The binder covers a mostly helical surface of tetratricopeptide repeat protein 36 from Thoracicalcarea, formed by the N-terminal stretch of the chain together with helices and loops near its C-terminus. All structures and outcomes here come from computer prediction, and none has been measured in an experiment.

Target sequence: MATEHDRAVLNSILDPSLPLGDVMNFEAPQEEILSIDPDEPAESDSEECRRSRQLERDAVQAAEAGDHQTALRLLTEAVSAAPQRPSPYNNRAQLYRLMHRNDDALSDADRAVELSGGRGLAGRQALCQRGQLHQLAGQQERALDDYRRAAALGSRFAKTQLVALNPYAALCNRMLGEVIGRLQRGEPDEPKS

Starting binder: MDEELEELILALRLAMVEFFEKYGEKNGDPDPLEAFREFKKTKAFKDFLARAREIQRRNERRR

Co-folded model of the target and the binder:
Amino acid sequence: MATEHDRAVLNSILDPSLPLGDVMNFEAPQEEILSIDPDEPAESDSEECRRSRQLERDAVQAAEAGDHQTALRLLTEAVSAAPQRPSPYNNRAQLYRLMHRNDDALSDADRAVELSGGRGLAGRQALCQRGQLHQLAGQQERALDDYRRAAALGSRFAKTQLVALNPYAALCNRMLGEVIGRLQRGEPDEPKS
Amino acid sequence: MDEELEELILALRLAMVEFFEKYGEKNGDPDPLEAFREFKKTKAFKDFLARAREIQRRNERRR
Repeated sequence: MATEHDRAVLNSILDPSLPLGDVMNFEAPQEEILSIDPDEPAESDSEECRRSRQLERDAVQAAEAGDHQTALRLLTEAVSAAPQRPSPYNNRAQLYRLMHRNDDALSDADRAVELSGGRGLAGRQALCQRGQLHQLAGQQERALDDYRRAAALGSRFAKTQLVALNPYAALCNRMLGEVIGRLQRGEPDEPKS
Repeated sequence: MDEELEELILALRLAMVEFFEKYGEKNGDPDPLEAFREFKKTKAFKDFLARAREIQRRNERRR
């Protein structure tokens, strides 16, 4: 009896109007844009760090103009000017991904995770990028580990990847769709006997 | 859909996939209906329903 009610709920769930795609794509465009990390520690105000940040700003402008070669050169200079800063490695990894140079991107993402200690905005971005690169390389367990760390840092993109890549994801989506649909229709949560 | 409700649904989906993963490790391949019935008993699911109904009531009053 209760099993039949649960089954009836599940059978009515596959409603294509549920906004699962919106949730799954919520953060992707923002994490693919070269950017400047606003949370970089104040102790990085040396002349070398200021020059590195300026080179990085110039690289972002070049990339926005579509000049990937200039952006790559400027980011390489930004790394050389202050090799301890994770932000230029994150931006260069993103640029390498756009250029389909995935091995170079992975190397830079690894470095950014190391330099950030896997924390803050820089660590979050690096973990998301490395997760995507591992996923592209077919290393799904490594990708999930990186996404778990990024999700713990608040990455909505990583949370959507953890949902999407879980082996039970399709089943979970179907089951939850009925709960959400009943809520939208104002129907009871609990099946009646 | 309300952005607040979208956030809540994402949190619930994450909680559910983690639950099903642990349930499968403990019990083997789960009967999906049995696993879902057990998930519905969790605090995460009950908190979701309470919050979702609050959001829904608030949205129905908004004019």

The starting design is a 63-residue minibinder that the model cannot place on the target with confidence. Each round makes replacements in the running best and is compared with it.

## Round 1: position 36

The binder with F36→E is predicted to outbind the starting design. The new glutamate, in the binder's second helix, forms a salt bridge with target R174 and rests against M175, although it also lies near the like-charged E178. Pairing with the arginine may help settle a previously uncertain pose. This design becomes the running best.

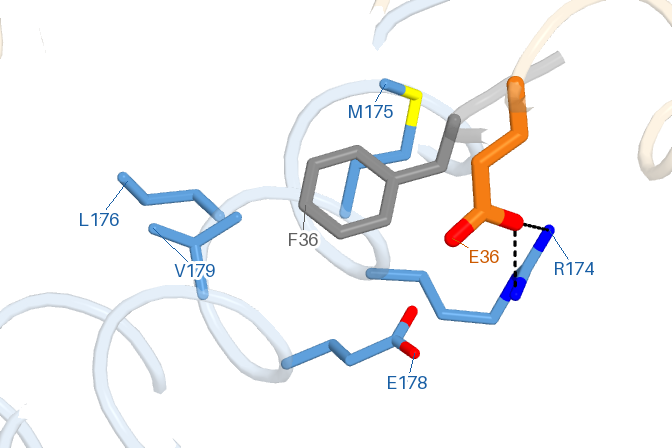
F36→E near target R174, M175 and E178, with the old side chain in gray, the new one in orange and target residues in blue. Each close-up shows one of several predicted models, with close polar atoms joined by dashes; the discussion ignores those that don't recur across predictions.

## Round 2: positions 6, 13 and 36

With E6→S + R13→I + E36→D in place, the binder is expected to bind far more loosely, and its placement becomes uncertain. Binder E6 has no regular partner, but R13, in the first helix, bridges to target D6, hydrogen-bonds to N173 and touches V163 and L176. Isoleucine cannot make those polar bonds, and aspartate shortens the reach of position 36. Either could matter, and the set is dropped.

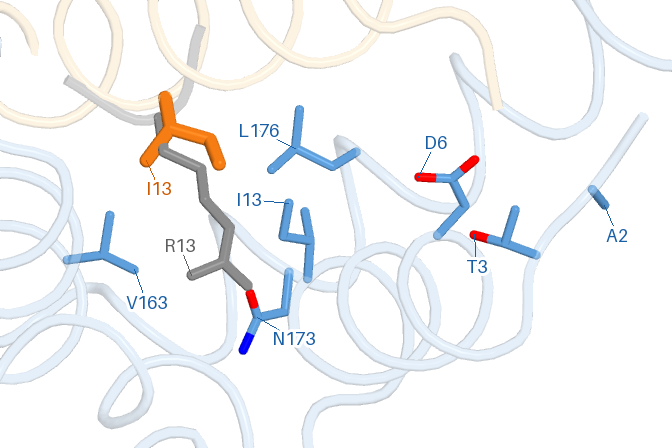
R13→I with target D6, V163, N173 and L176.

## Round 3: position 48

Engineered into the running best, F48→V loosens predicted binding. The phenylalanine in the binder's third helix lies against target V179 and L183, whereas valine makes no lasting contact. Binder L5 also loses target L10. The smaller side chain seems too short for this hydrophobic patch, so F48 stays.

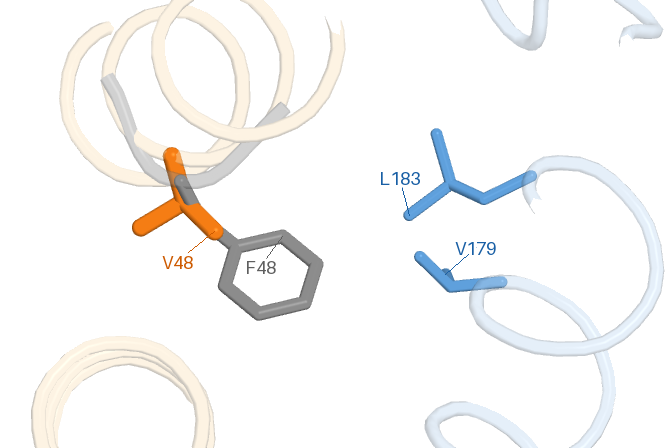
F48→V with target V179 and L183.

## Round 4: position 24

The model says G24→A strengthens the interface. Both residues only graze target Y168, and binder F45 loses its contact with target D189, so the contacts do not explain the gain. Alanine favors helix more than glycine does and may steady the end of the first helix. It is carried forward.

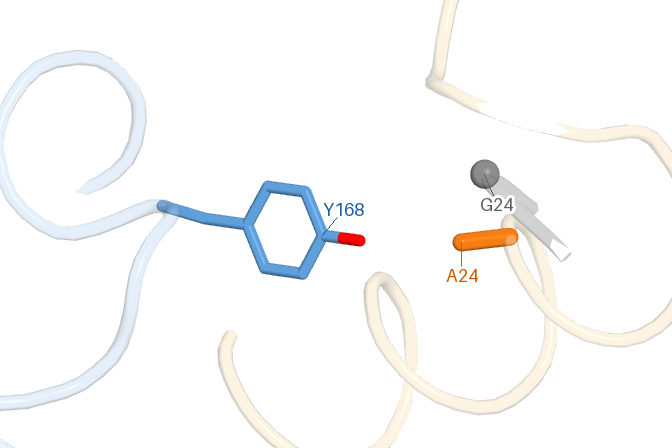
G24→A beside target Y168.

## Round 5: position 17

The binder with V17→T roughly matches the running best in predicted binding. Threonine keeps this first-helix position against target N166 and adds a hydrogen bond to it. Elsewhere, binder L10 gains target T160 while binder A52 loses target L183. The extra bond brings no net benefit, perhaps because it replaces one to water, and valine stays.

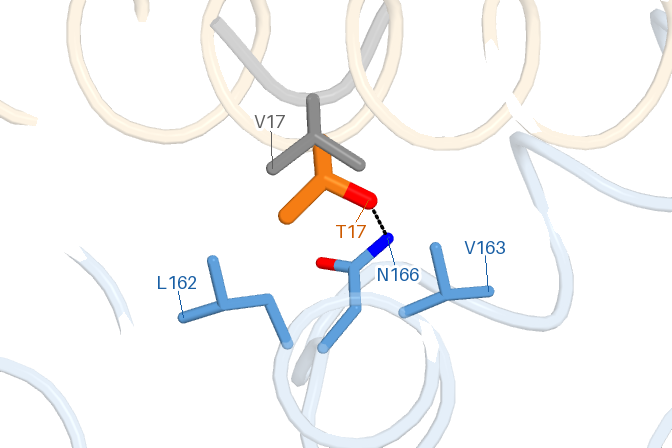
V17→T with target L162, V163 and N166.

## Round 6: position 30

Once P30→L is introduced, the binder is modelled to bind much as before. Proline and leucine both lean on target Y168 from the loop after the first helix, and binder E21 now touches that tyrosine too. Either nonpolar side chain appears adequate here, and proline is retained.

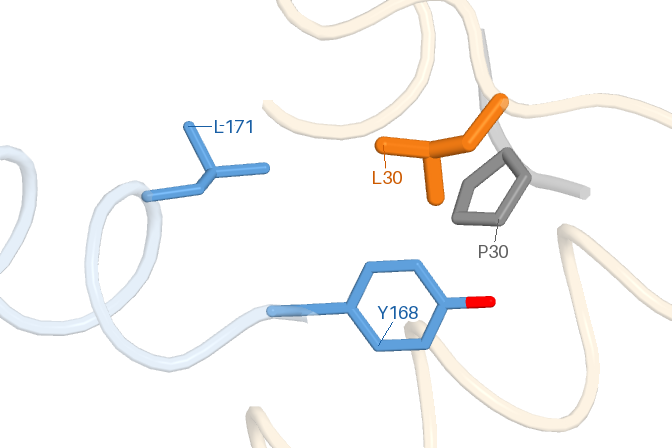
P30→L with target Y168 and L171.

## Round 7: position 10

Placed in the running best, L10→Y sharply loosens predicted binding. The binder's leucine, in the first helix, sits against target R156; with tyrosine, the model no longer finds a reliable arrangement. A bulky ring with a polar tip may not fit the space beside that arginine. Leucine is kept.

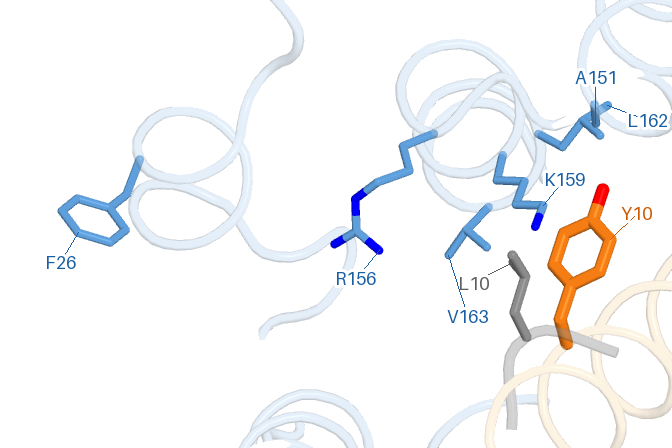
L10→Y with target F26, R156, K159, L162 and V163.

## Round 8: positions 2, 6 and 17

According to the model, D2→S + E6→K + V17→T weakens the interface. Serine removes a like-charge encounter with target D6, position 6 still has no regular partner, and threonine again hydrogen-bonds to target N166. Binder E3 gains a salt bridge to target R156, but binder I9 loses target L176 and I180, and binder Q56 loses L183. Since V17→T alone is neutral in this background, the other replacements or the combination are the likelier cause. None is kept.

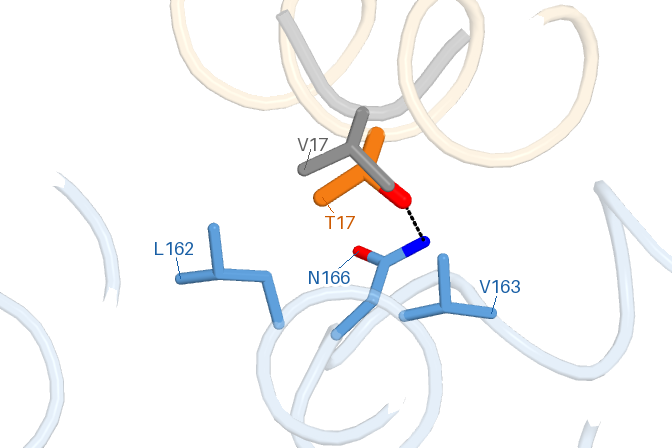
V17→T, one of this round's replacements, with target L162, V163 and N166.

## Round 9: position 59

The binder with N59→P is predicted to be about level with the running best. Neither residue holds a contact with the target, although binder Q56 slips off target L183. Proline usually disrupts a helix, but so near the end of the third one it may have little to disturb. N59 remains.

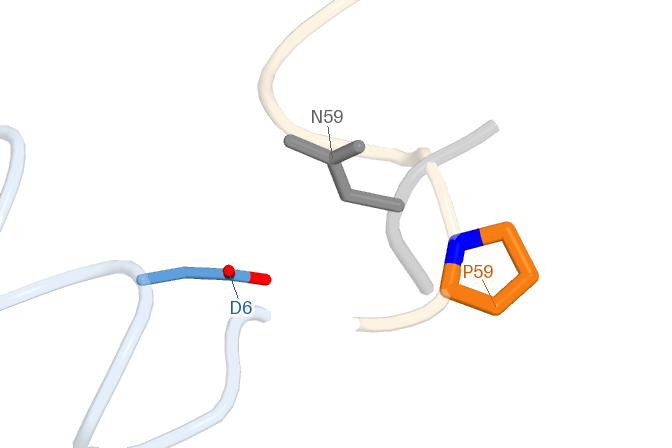
N59→P with target D6.

## Round 10: position 63

With R63→N, the binder is expected to bind about as tightly as before. This last residue of the chain has no persistent target partner in either form, while binder L49 picks up target L183. The terminal side chain's charge seems unimportant, and the running best is unchanged.

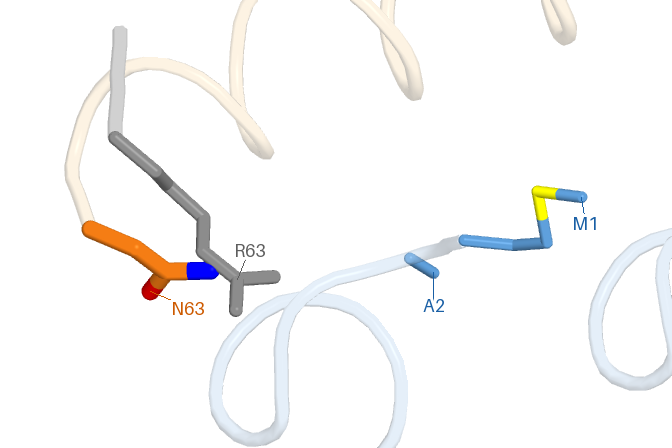
R63→N with target M1 and A2.

## Round 11: positions 7, 10 and 53

Built into the running best, E7→W + L10→V + R53→F greatly loosens predicted binding and leaves the pose unresolved. Beforehand, binder E7 forms a salt bridge with target R156, binder L10 rests on the same arginine, and binder R53 only brushes target L183, P188 and D189. Disturbing both partners of R156 is a plausible cause, though no replacement is isolated. The set is discarded.

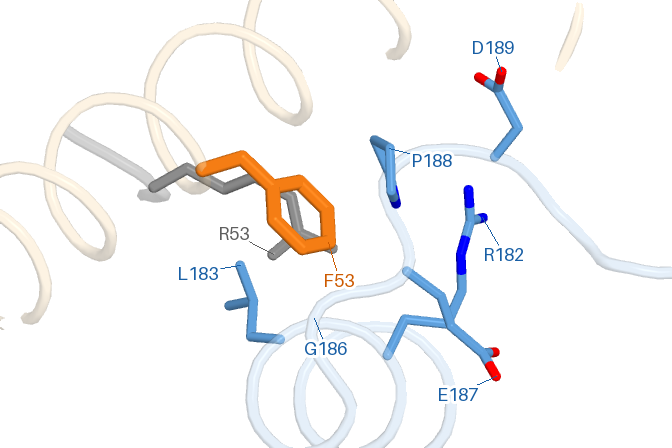
R53→F with target R182, L183, P188 and D189.

## Round 12: position 63

The model says R63→I leaves the interface about as strong. Isoleucine touches target T3, where arginine has no regular contact. Binder L49 gains target L183, and binder I9 loses target I180. As with asparagine, changing the tail makes little difference, so R63 stays.

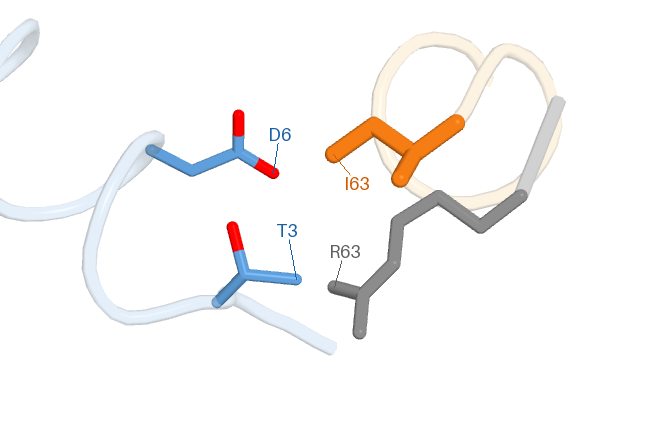
R63→I with target T3 and D6, the old binder laid onto the new pose.

## Round 13: positions 17, 56 and 63

The binder with V17→Y + Q56→Y + R63→F is predicted to fall far short of the running best. Y17 reaches target L144 and P167 as well as N166. Y56 trades glutamine's contact and backbone hydrogen bond with target L183 for a contact with Q184, and binder A52 also loses L183. F63 finds no partner. Given the tolerance at position 63, the tyrosines are the likelier culprits, and all three replacements are dropped.

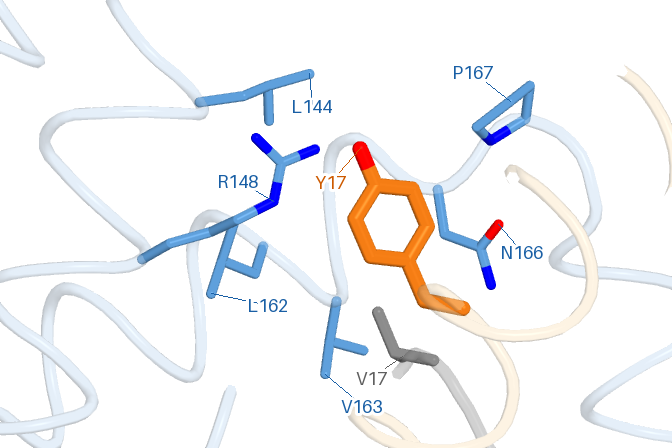
V17→Y with target L144, N166 and P167.

## Round 14: positions 7, 10 and 30

Once E7→K + L10→M + P30→Q is introduced, the modelled binder shifts and binds more loosely. K7 gives up the salt bridge to target R156 and only skims M24 and F26, M10 moves from R156 to F26, and Q30 lets go of Y168. New contacts, including a salt bridge from binder R53 to target D189, do not compensate. Reversing the charge beside R156 may contribute, but the effects cannot be separated. The running best stands.

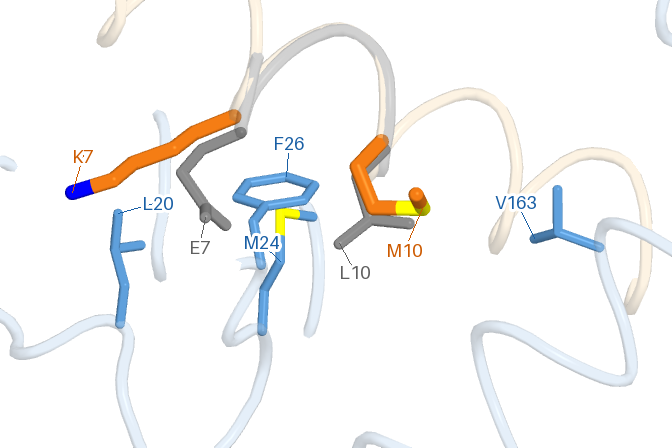
L10→M and E7→K with target L20, M24, F26 and V163, the old binder laid onto the new pose.

## Round 15: position 36

Engineered into the running best, E36→V loosens predicted binding by a large margin. Valine touches target L171 and M175 but cannot bridge to R174. The first helix suffers too, as binder I9 loses target L176 and I180, and binder M16 loses L176. Together with the original phenylalanine, this suggests that hydrophobic contact is a poor substitute for charge here. E36 stays.

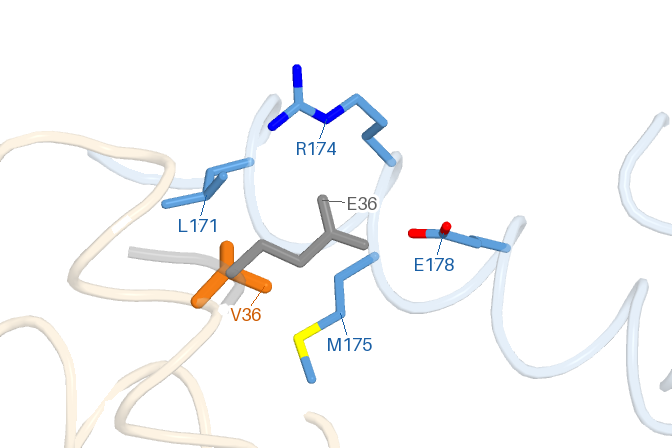
E36→V with target L171, R174, M175 and E178.

## Round 16: positions 11, 21 and 47

The model says A11→D + E21→Q + D47→N strengthens the interface, in a shifted pose. In the first helix, D11 forms a salt bridge with target K159 where alanine has no partner. Q21 exchanges glutamate's bridge to target R148 for a hydrogen bond to N166 and contacts with P167 and Y168. Position 47 stays clear of the target.

Binder E7 also gains a bridge to K159, while binder E36 loses R174 and binder I9 moves from target L176 and I180 to M24. No single replacement can be credited, and all three are carried forward.

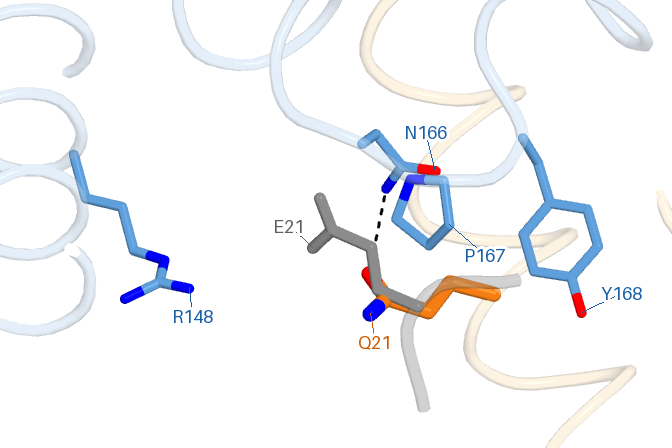
E21→Q with target R148, N166, P167 and Y168.

## Round 17: position 17

The binder with V17→T is predicted to underperform the running best. Valine now nestles against target V163, N166 and C172. Threonine hydrogen-bonds to N166 but loses the other two, the pose moves, and binder L12 comes off target L176. A replacement that is neutral in round 5 thus has a cost here, probably because the position now has more hydrophobic surroundings. Valine is kept.

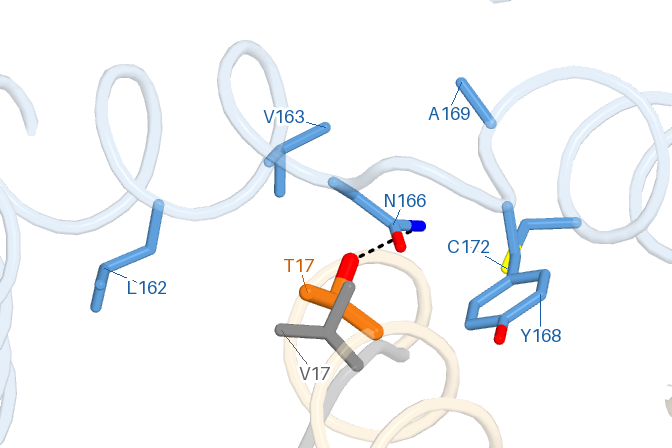
V17→T with target V163, N166 and C172.

## What the target wants

The best design overall is that of round 16, carrying A11→D + E21→Q + G24→A + F36→E + D47→N. It has a confidently modelled interface and is predicted to bind far better than the start.

Final binder: MDEELEELILDLRLAMVEFFQKYAEKNGDPDPLEAEREFKKTKAFKNFLARAREIQRRNERRR

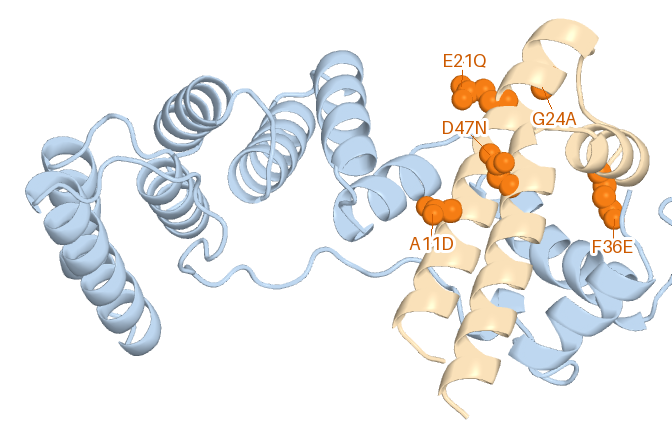
The whole final complex, with the target in pale blue, the binder in pale orange and side chains that differ from the start as orange spheres.

The predictions favor a first helix that carries much of the interface. Its acidic E6, E7 and D11 pair with target R156 and K159. Its nonpolar L12, L14, M16, V17 and F20 cover the patch of target L162, V163, L171, C172, M175 and L176. Binder R13 and Q21 supply hydrogen bonds to target N173 and N166, while binder A24 and P30 meet target Y168.

In the second helix, the predictions favor glutamate at 36, which ends up paired with target R182 and against M175 and V179. In the third, they favor a large hydrophobic residue at 48, finally against target L10 and I180. Binder R53 and Q56 add polar bonds to target D6 and S12, and positions 59 and 63 tolerate the changes tried.

The single replacements to avoid, by these predictions, are tyrosine at 10, a hydrophobic residue at 36, valine at 48 and, in the final pose, threonine at 17. Removing R13 or the acid at 7, or placing tyrosines at 17 and 56, also looks risky, though that evidence comes only from combined replacements.